A binder for the putative beta-hydroxyacyl-[acyl-carrier-protein] dehydratase subunit faces a chemically mixed site. An exposed strand edge offers backbone hydrogen bonds, while the side chains around it range from hydrophobic to acidic and basic. The 80-residue minibinder considered here meets this surface mainly with its second strand and second helix.

Target sequence: MTVPAVPVFENLVLGDIVAKVDLVLTRDDLVRYAGASGDMNPIHFNDAIAAAAGLPGVLAHGMLTAGIALQVIVDWVGDPSGVISYETRFTRPVVVDAVDGADLSIAAKIARIDSTTRTVRIDVTVMHKGQTVLGKTQAHLQFPGA

Starting binder: MTELERAKREFDANGGRLRRIARSPAEFRRYLRLILKLSKLVIVGVFATPGLELEFSFRRLPDGSMLLELAIVPKDAPHN

Structure prediction before any mutation:
Amino acid sequence: MTVPAVPVFENLVLGDIVAKVDLVLTRDDLVRYAGASGDMNPIHFNDAIAAAAGLPGVLAHGMLTAGIALQVIVDWVGDPSGVISYETRFTRPVVVDAVDGADLSIAAKIARIDSTTRTVRIDVTVMHKGQTVLGKTQAHLQFPGA
Amino acid sequence: MTELERAKREFDANGGRLRRIARSPAEFRRYLRLILKLSKLVIVGVFATPGLELEFSFRRLPDGSMLLELAIVPKDAPHN
């Protein structure tokens, strides 16, 4: 059995892809998120209401997509307490098909290393149908020590 | 007037910006829920306006608390 290695600050390389995740976001995921978050806006689970609102379909919660991107970073680093900032922009809606869901492709890359402060900027790209759905998605991580 | 209605008025009054400081995990969850609700009130208008984006962020402050922010920003603007 292999125990996942916690990243070591000194081993980090600028430009490395530290996580790459492909997932299918489903209508079940949206229902689960609505319950957990308290965001019960029916545009996230009712096709008729989404259509009446002029939307192209039932949409994923923007904050769910943002949370998934952050979770990819947290899973890699292993300790969420090291996340000192997170920033994202909502650029495109994610339509979640009743049958096919929505395919998301997520990649996290080391975009900056500051050896003085032992901090790292991780940039995350979230893609759906070949287009980004979040913009300028970044987390700053504080590594312990020194 | 509801917390959301007050937050929306504050957002509008500050040029499309809302800030909250959370001093506990419970406050963080509460303010996150507030920001999520506010983002839904404003996101469609932001998507319809060329050159603007809606930005969500949080940052740990020196005293250990968390600053949460929802802001309308120019598309090429740096992070807050």

All structures and binding outcomes here come from computation rather than experiment. Each mutant is made from, and compared with, the working design, which is initially the starting binder.

## Mutant 1: E53V

Glu53, on the binder's second strand, forms a salt bridge with target Arg89. The E53V change leaves predicted affinity essentially unaltered and is not kept. Valine still rests against Arg89, which suggests that this charge pair is dispensable.

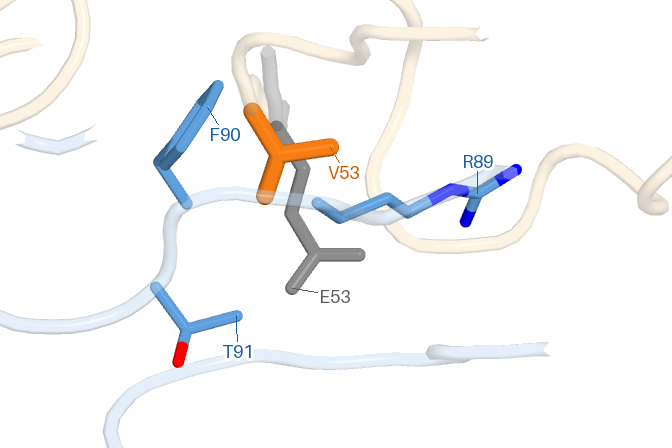
E53V beside target Arg89, Phe90 and Thr91, with the old side chain gray, the new one orange and target residues blue. In every panel, a dashed line is a polar contact in that particular model; the text follows the consensus of the predictions, so the two can differ.

## Mutant 2: E53K/L54G

These edits reverse the charge facing target Arg89 and remove the Leu54 side chain, which lies against target Phe90. Were the binder to take on both, the expected result would be weaker binding, so neither is kept.

Lys53 reaches target Thr91, and Gly54 retains only the backbone hydrogen bond to Phe90. Binder residues 73 to 75 lose hold of Arg89. Charge repulsion, lost packing and glycine's flexibility could each contribute.

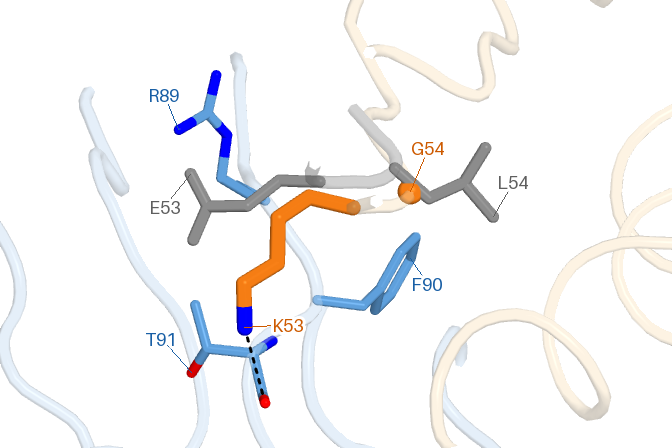
E53K/L54G with target Arg89, Phe90 and Thr91.

## Mutant 3: R33G/F56G

Arg33, on the binder's helix, hydrogen-bonds to the backbone of target Ala36 and Ser37. Phe56, on its strand, sits against target Met63, Thr88 and Phe90. The R33G/F56G variant is predicted to perform far worse than the working design and is dropped.

At the edited positions, only the backbone bond to Thr88 persists. Strand pairing apparently cannot make up for the missing side chains and a more flexible chain.

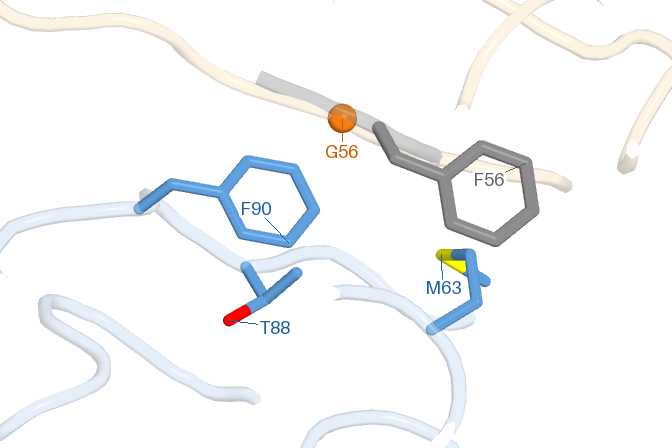
F56G with target Met63, Thr88 and Phe90.

## Mutant 4: L36D/P78Q

The binder's helical Leu36 touches target Tyr33, Asp39 and Met63, while Pro78, in its tail, bonds through the backbone to target Arg89. Carrying L36D/P78Q, the binder forms a stronger modelled interaction, and this becomes the working design.

Asp36 stays against Met63, Gln78 has no lasting contact, and binder Asp76 gains a salt bridge to Arg89 as several backbone bonds from the tail disappear. That rearrangement may help, but neither edit is isolated. The contacts do not explain why Asp36 is tolerated near the like-charged Asp39.

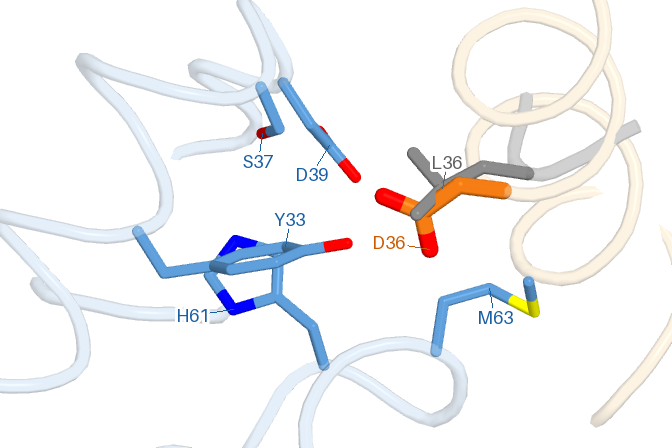
L36D among target Tyr33, Ser37, Asp39, His61 and Met63.

## Mutant 5: N80D

Asn80, the binder's last residue, only grazes target Thr132. The N80D change makes no appreciable difference to computed affinity and is set aside. The aspartate finds no stable partner, as might be expected of a mobile chain end.

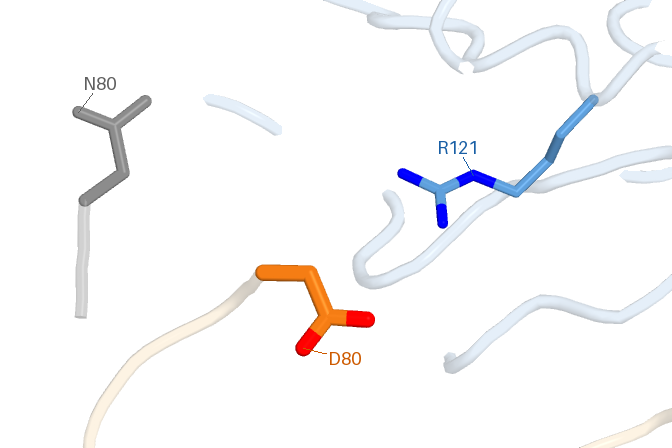
N80D and target Arg121, with the old binder laid onto the new pose.

## Mutant 6: K75Y

Lys75, in the binder's tail, makes glancing contact with target Arg89. Adopting K75Y would leave predicted binding about the same, so lysine stays. Tyrosine is equally marginal. Binder Asp76 loses its bridge to Arg89 without evident cost, which cautions against crediting that bridge alone for the earlier gain.

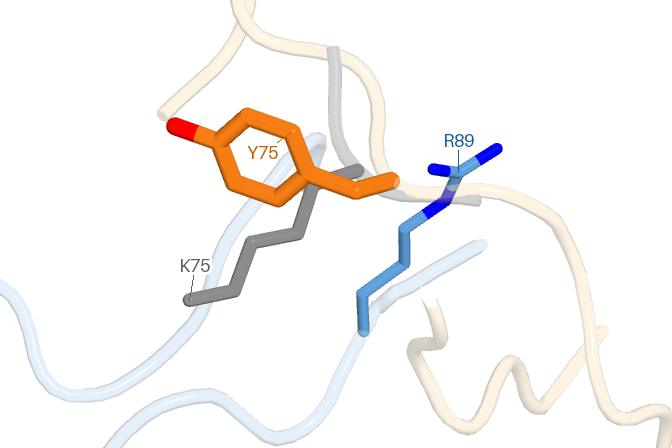
K75Y with target Arg89.

## Mutant 7: K37N

Lys37, on the binder's helix, leans on target Gly38 and Asp39. The K37N variant is computed to perform on par with the working design, which stands. The shorter asparagine merely brushes Asp39, implying that lysine's reach and charge add little.

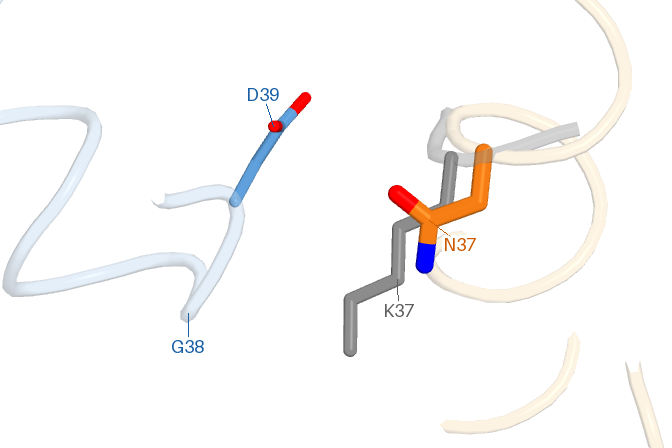
K37N with target Gly38 and Asp39.

## Mutant 8: R33G/F56Y

Binder Arg33 now rests on target Ser37, and Phe56 on target Met63, Tyr86, Thr88 and Phe90. With R33G/F56Y, the modelled interaction matches that of the working design, and the edits are not retained.

Gly33 hardly reaches Ser37, but Tyr56 preserves the ring's contacts. Since R33G is tolerated here, the large loss in mutant 3 probably stems from F56G, although the backgrounds differ.

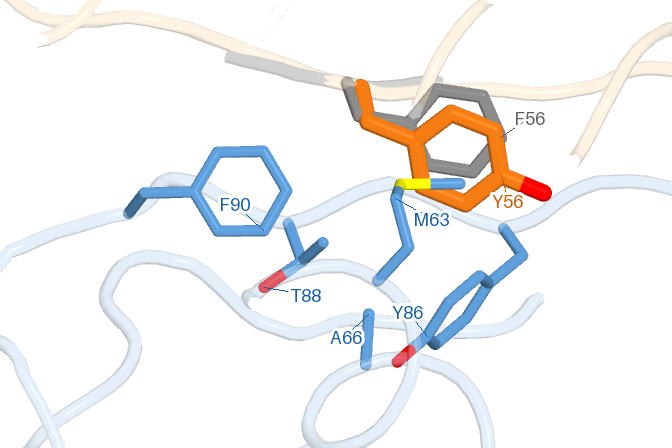
F56Y with target Met63, Ala66, Tyr86, Thr88 and Phe90.

## Mutant 9: V44F/F58A

Val44, on the binder's helix, skims target Leu55, while Phe58, on its strand, contacts target Leu70, Val83 and Tyr86. The V44F/F58A change leaves predicted affinity level and is not kept.

Ala58 holds only its backbone bond to Tyr86, whereas Phe44 spreads over target Ile43, Leu55 and Leu59. Hydrophobic contact gained in one place may offset that lost in the other.

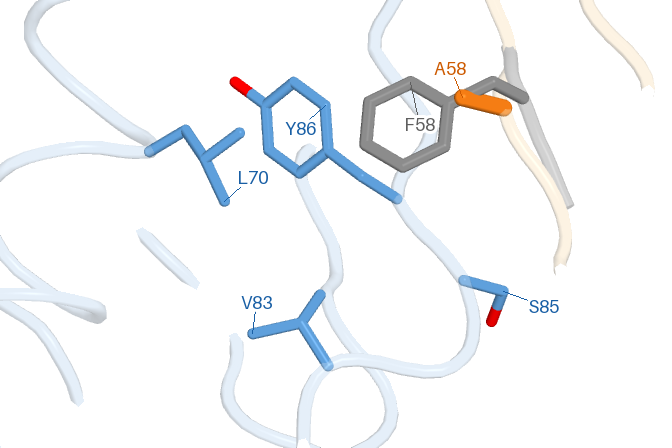
F58A with target Leu70, Val83, Ser85 and Tyr86.

## Mutant 10: F58K

Here binder Phe58 alone is replaced, taking its ring away from the same patch. Were the binder to take on F58K, binding would be expected to weaken, so phenylalanine stays.

Lysine keeps the backbone bond and contact with target Tyr86 but leaves Leu70 and Val83. The likely cost is uncompensated loss of packing, a charge beside nonpolar groups, or both.

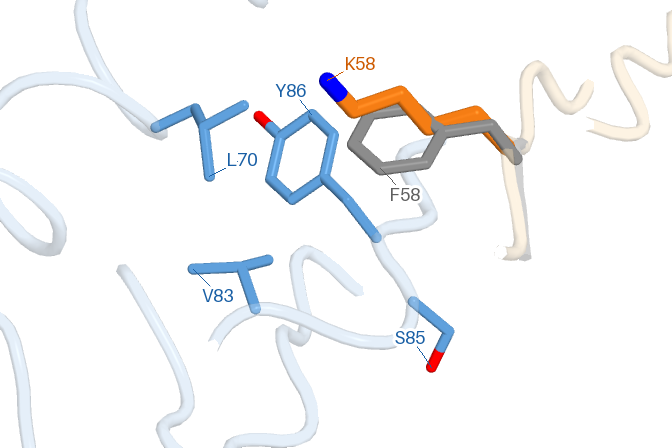
F58K with target Leu70, Val83, Ser85 and Tyr86.

## Mutant 11: K40S

Lys40, on the binder's helix, forms a salt bridge with target Asp39, hydrogen-bonds to His44 and touches Asn41. The K40S variant is predicted to perform far better than the working design and replaces it.

Serine hydrogen-bonds to target Asp39 and His44, and its backbone bonds to Asn41. Binder Leu32 also regains contact with target Met63, and binder Arg33 with target Ala36. A small hydroxyl side chain probably lets the helix settle more snugly, outweighing the lost salt bridge.

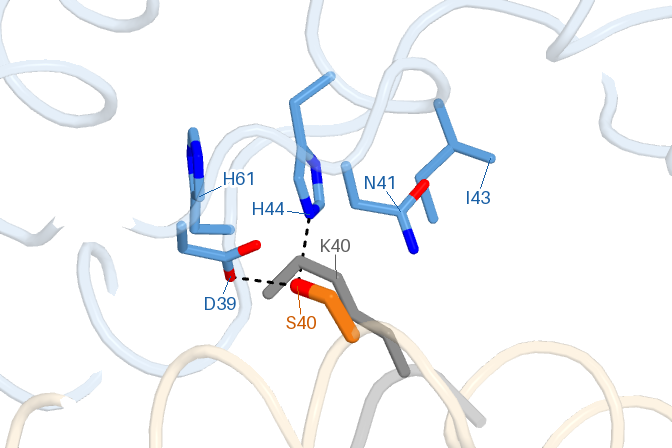
K40S among target Asp39, Asn41, Ile43, His44 and His61.

## Mutant 12: R59V

Arg59, on the binder's strand, lies alongside target Ser85. Carrying R59V, the binder equals the working design in computed strength, and the edit is left out. Valine makes the same contact, so a charge seems unnecessary here.

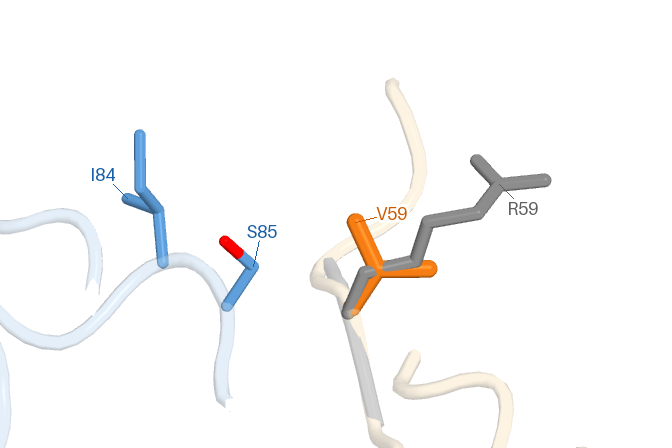
R59V with target Ile84 and Ser85.

## Mutant 13: R33L/I35A

On the binder's helix, Arg33 bonds to the backbone of target Ala36 and touches Ser37, while Ile35 meets target Met63. The R33L/I35A change has little effect on predicted affinity and is not adopted. Leu33 keeps only the Ser37 contact and Ala35 disengages, suggesting that both positions are secondary.

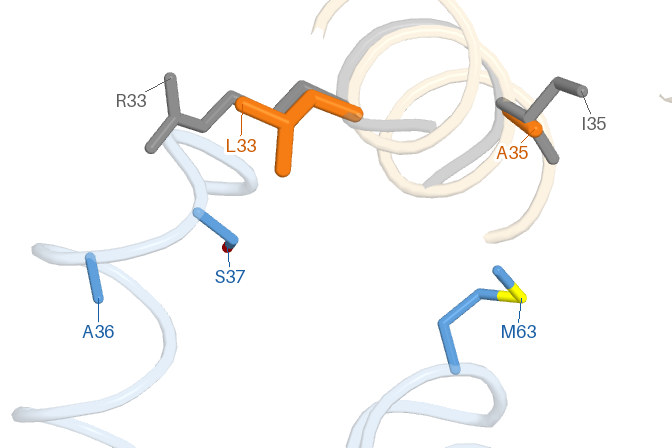
R33L/I35A with target Ala36, Ser37 and Met63.

## Mutant 14: D36S/P74S

Binder Asp36 now hydrogen-bonds to target Tyr33, close to Asp39 and Met63. The backbone of Pro74, on the binder's third strand, bonds to target Arg89. Taking on D36S/P74S would bring no clear change in modelled binding, so the working design stands.

Both bonds survive, and Ser36 adds one to Asp39. Any relief of repulsion may be balanced by contacts lost at binder Leu32 and Arg33.

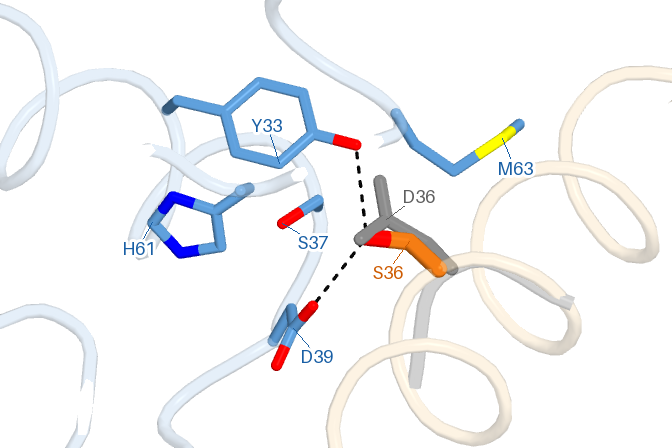
D36S among target Tyr33, Ser37, Asp39, His61 and Met63.

## Mutant 15: L32M/F56Y

The binder's helical Leu32 touches target Met63, as does Phe56, which also meets target Thr88 and Phe90. The L32M/F56Y variant is predicted to perform on par with the working design and is not kept. These contacts persist and Tyr56 adds target Tyr86, again suggesting that either ring serves.

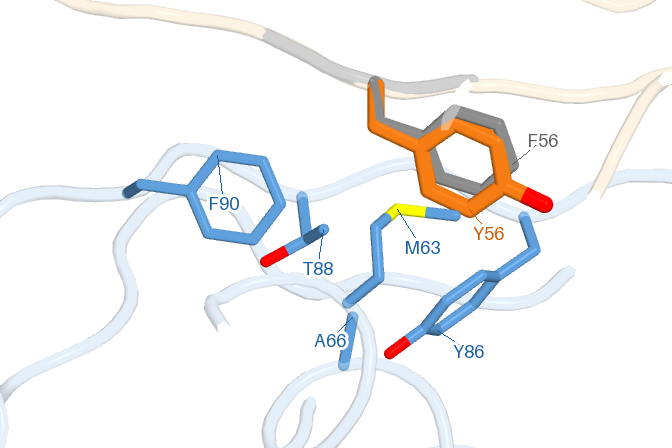
F56Y with target Met63, Ala66, Tyr86, Thr88 and Phe90.

## Mutant 16: D36I/F58M

Binder Asp36 bonds to target Tyr33, and binder Phe58 covers target Leu70, Val83, Ser85 and Tyr86. With D36I/F58M, the computed interaction matches that of the working design, which is retained.

Ile36 touches target Tyr33, Ser37, Asp39 and Met63 without the hydrogen bond, while Met58 contacts only Tyr86. Position 36 thus seems not to need an acid. Methionine's tolerance hints that charge contributes to the F58K penalty, though the accompanying edit clouds the comparison.

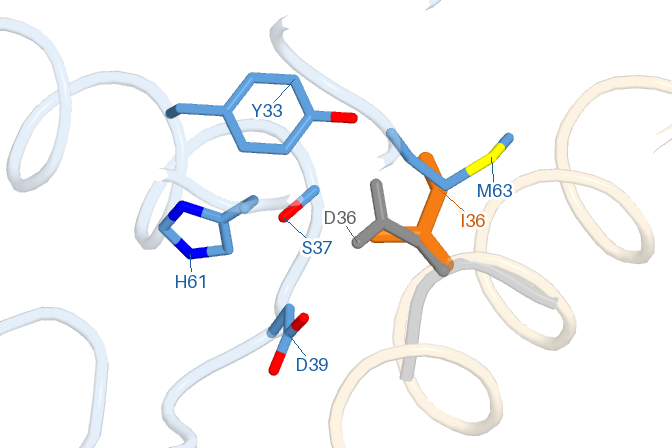
D36I among target Tyr33, Ser37, Asp39, His61 and Met63.

## Mutant 17: K37L/K75Q

Binder Lys37 lies against target Gly38 and Asp39, and binder Lys75 scarcely reaches target Arg89. The K37L/K75Q change leaves expected affinity much as it is and is set aside. Leu37 still touches Asp39 and Gln75 has no settled contact, so neither positive charge appears important.

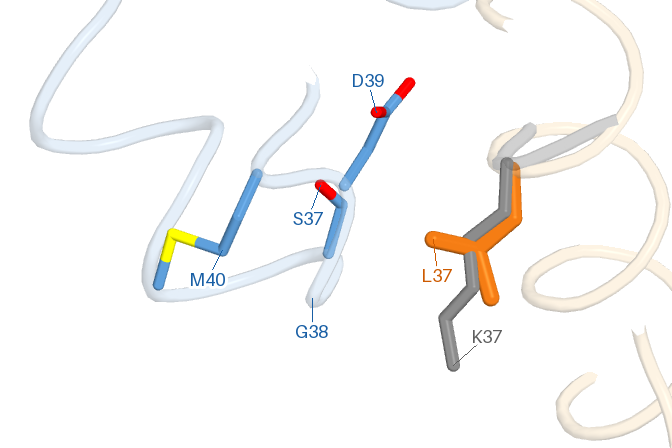
K37L with target Ser37, Gly38, Asp39 and Met40.

## Mutant 18: E53S

Binder Glu53 still pairs with target Arg89. Were the binder to take on E53S, predicted binding would stay about the same, so glutamate remains. Serine trades the salt bridge for a hydrogen bond to the backbone of target Phe90. As with valine, the charge seems optional.

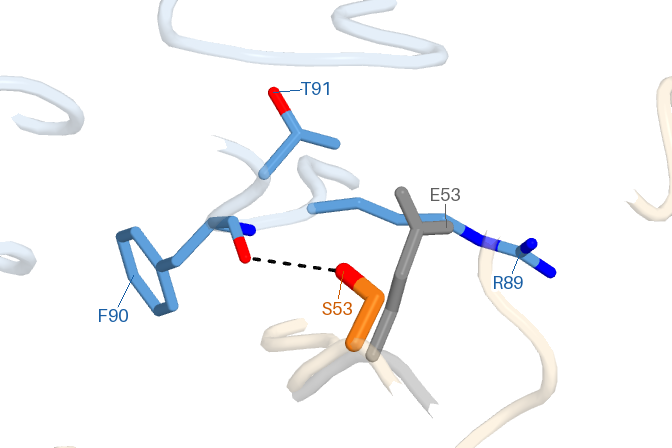
E53S with target Arg89, Phe90 and Thr91.

## What the target favors

The best design overall carries L36D/K40S/P78Q. It is predicted to bind far better than the starting binder, and its interface is modelled with confidence.

Final binder: MTELERAKREFDANGGRLRRIARSPAEFRRYLRLIDKLSSLVIVGVFATPGLELEFSFRRLPDGSMLLELAIVPKDAQHN

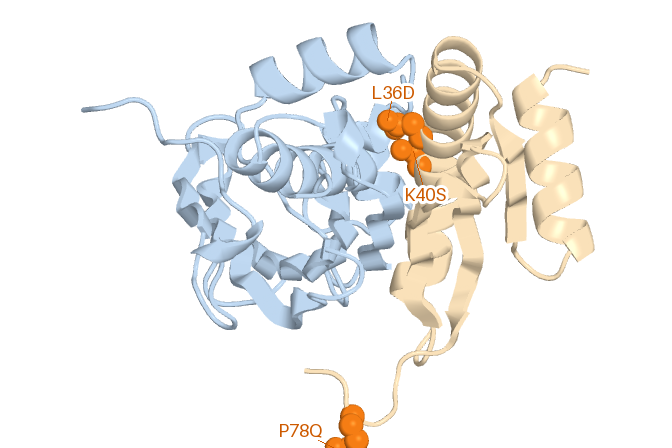
The final complex, with the target pale blue, the binder pale orange and the side chains that differ from the start as orange spheres.

The predictions favor a binder strand that pairs through residues 54, 56, 58 and 60 with the target's edge from Phe90 to Ile84. Position 56 is best served by an aromatic ring, Phe or Tyr, against target Met63 and Phe90. Position 58 suits a nonpolar side chain, and leucine is the prudent choice at 54. On the helix, the clearest preference is for serine over lysine at 40, where a small polar residue can bond to target Asp39, Asn41 and His44.

Binder position 36 accepts Asp, Ser or Ile in the combinations tried, and positions 33, 37, 59, 75 and 80 tolerate change, as does 53 when the replacement is neutral. The predictions argue against glycine at 56, lysine at 58, and lysine at 53 together with glycine at 54. Overall, they reward nonpolar packing along the paired strand and close-fitting hydrogen bonds from the helix more than any single salt bridge tested.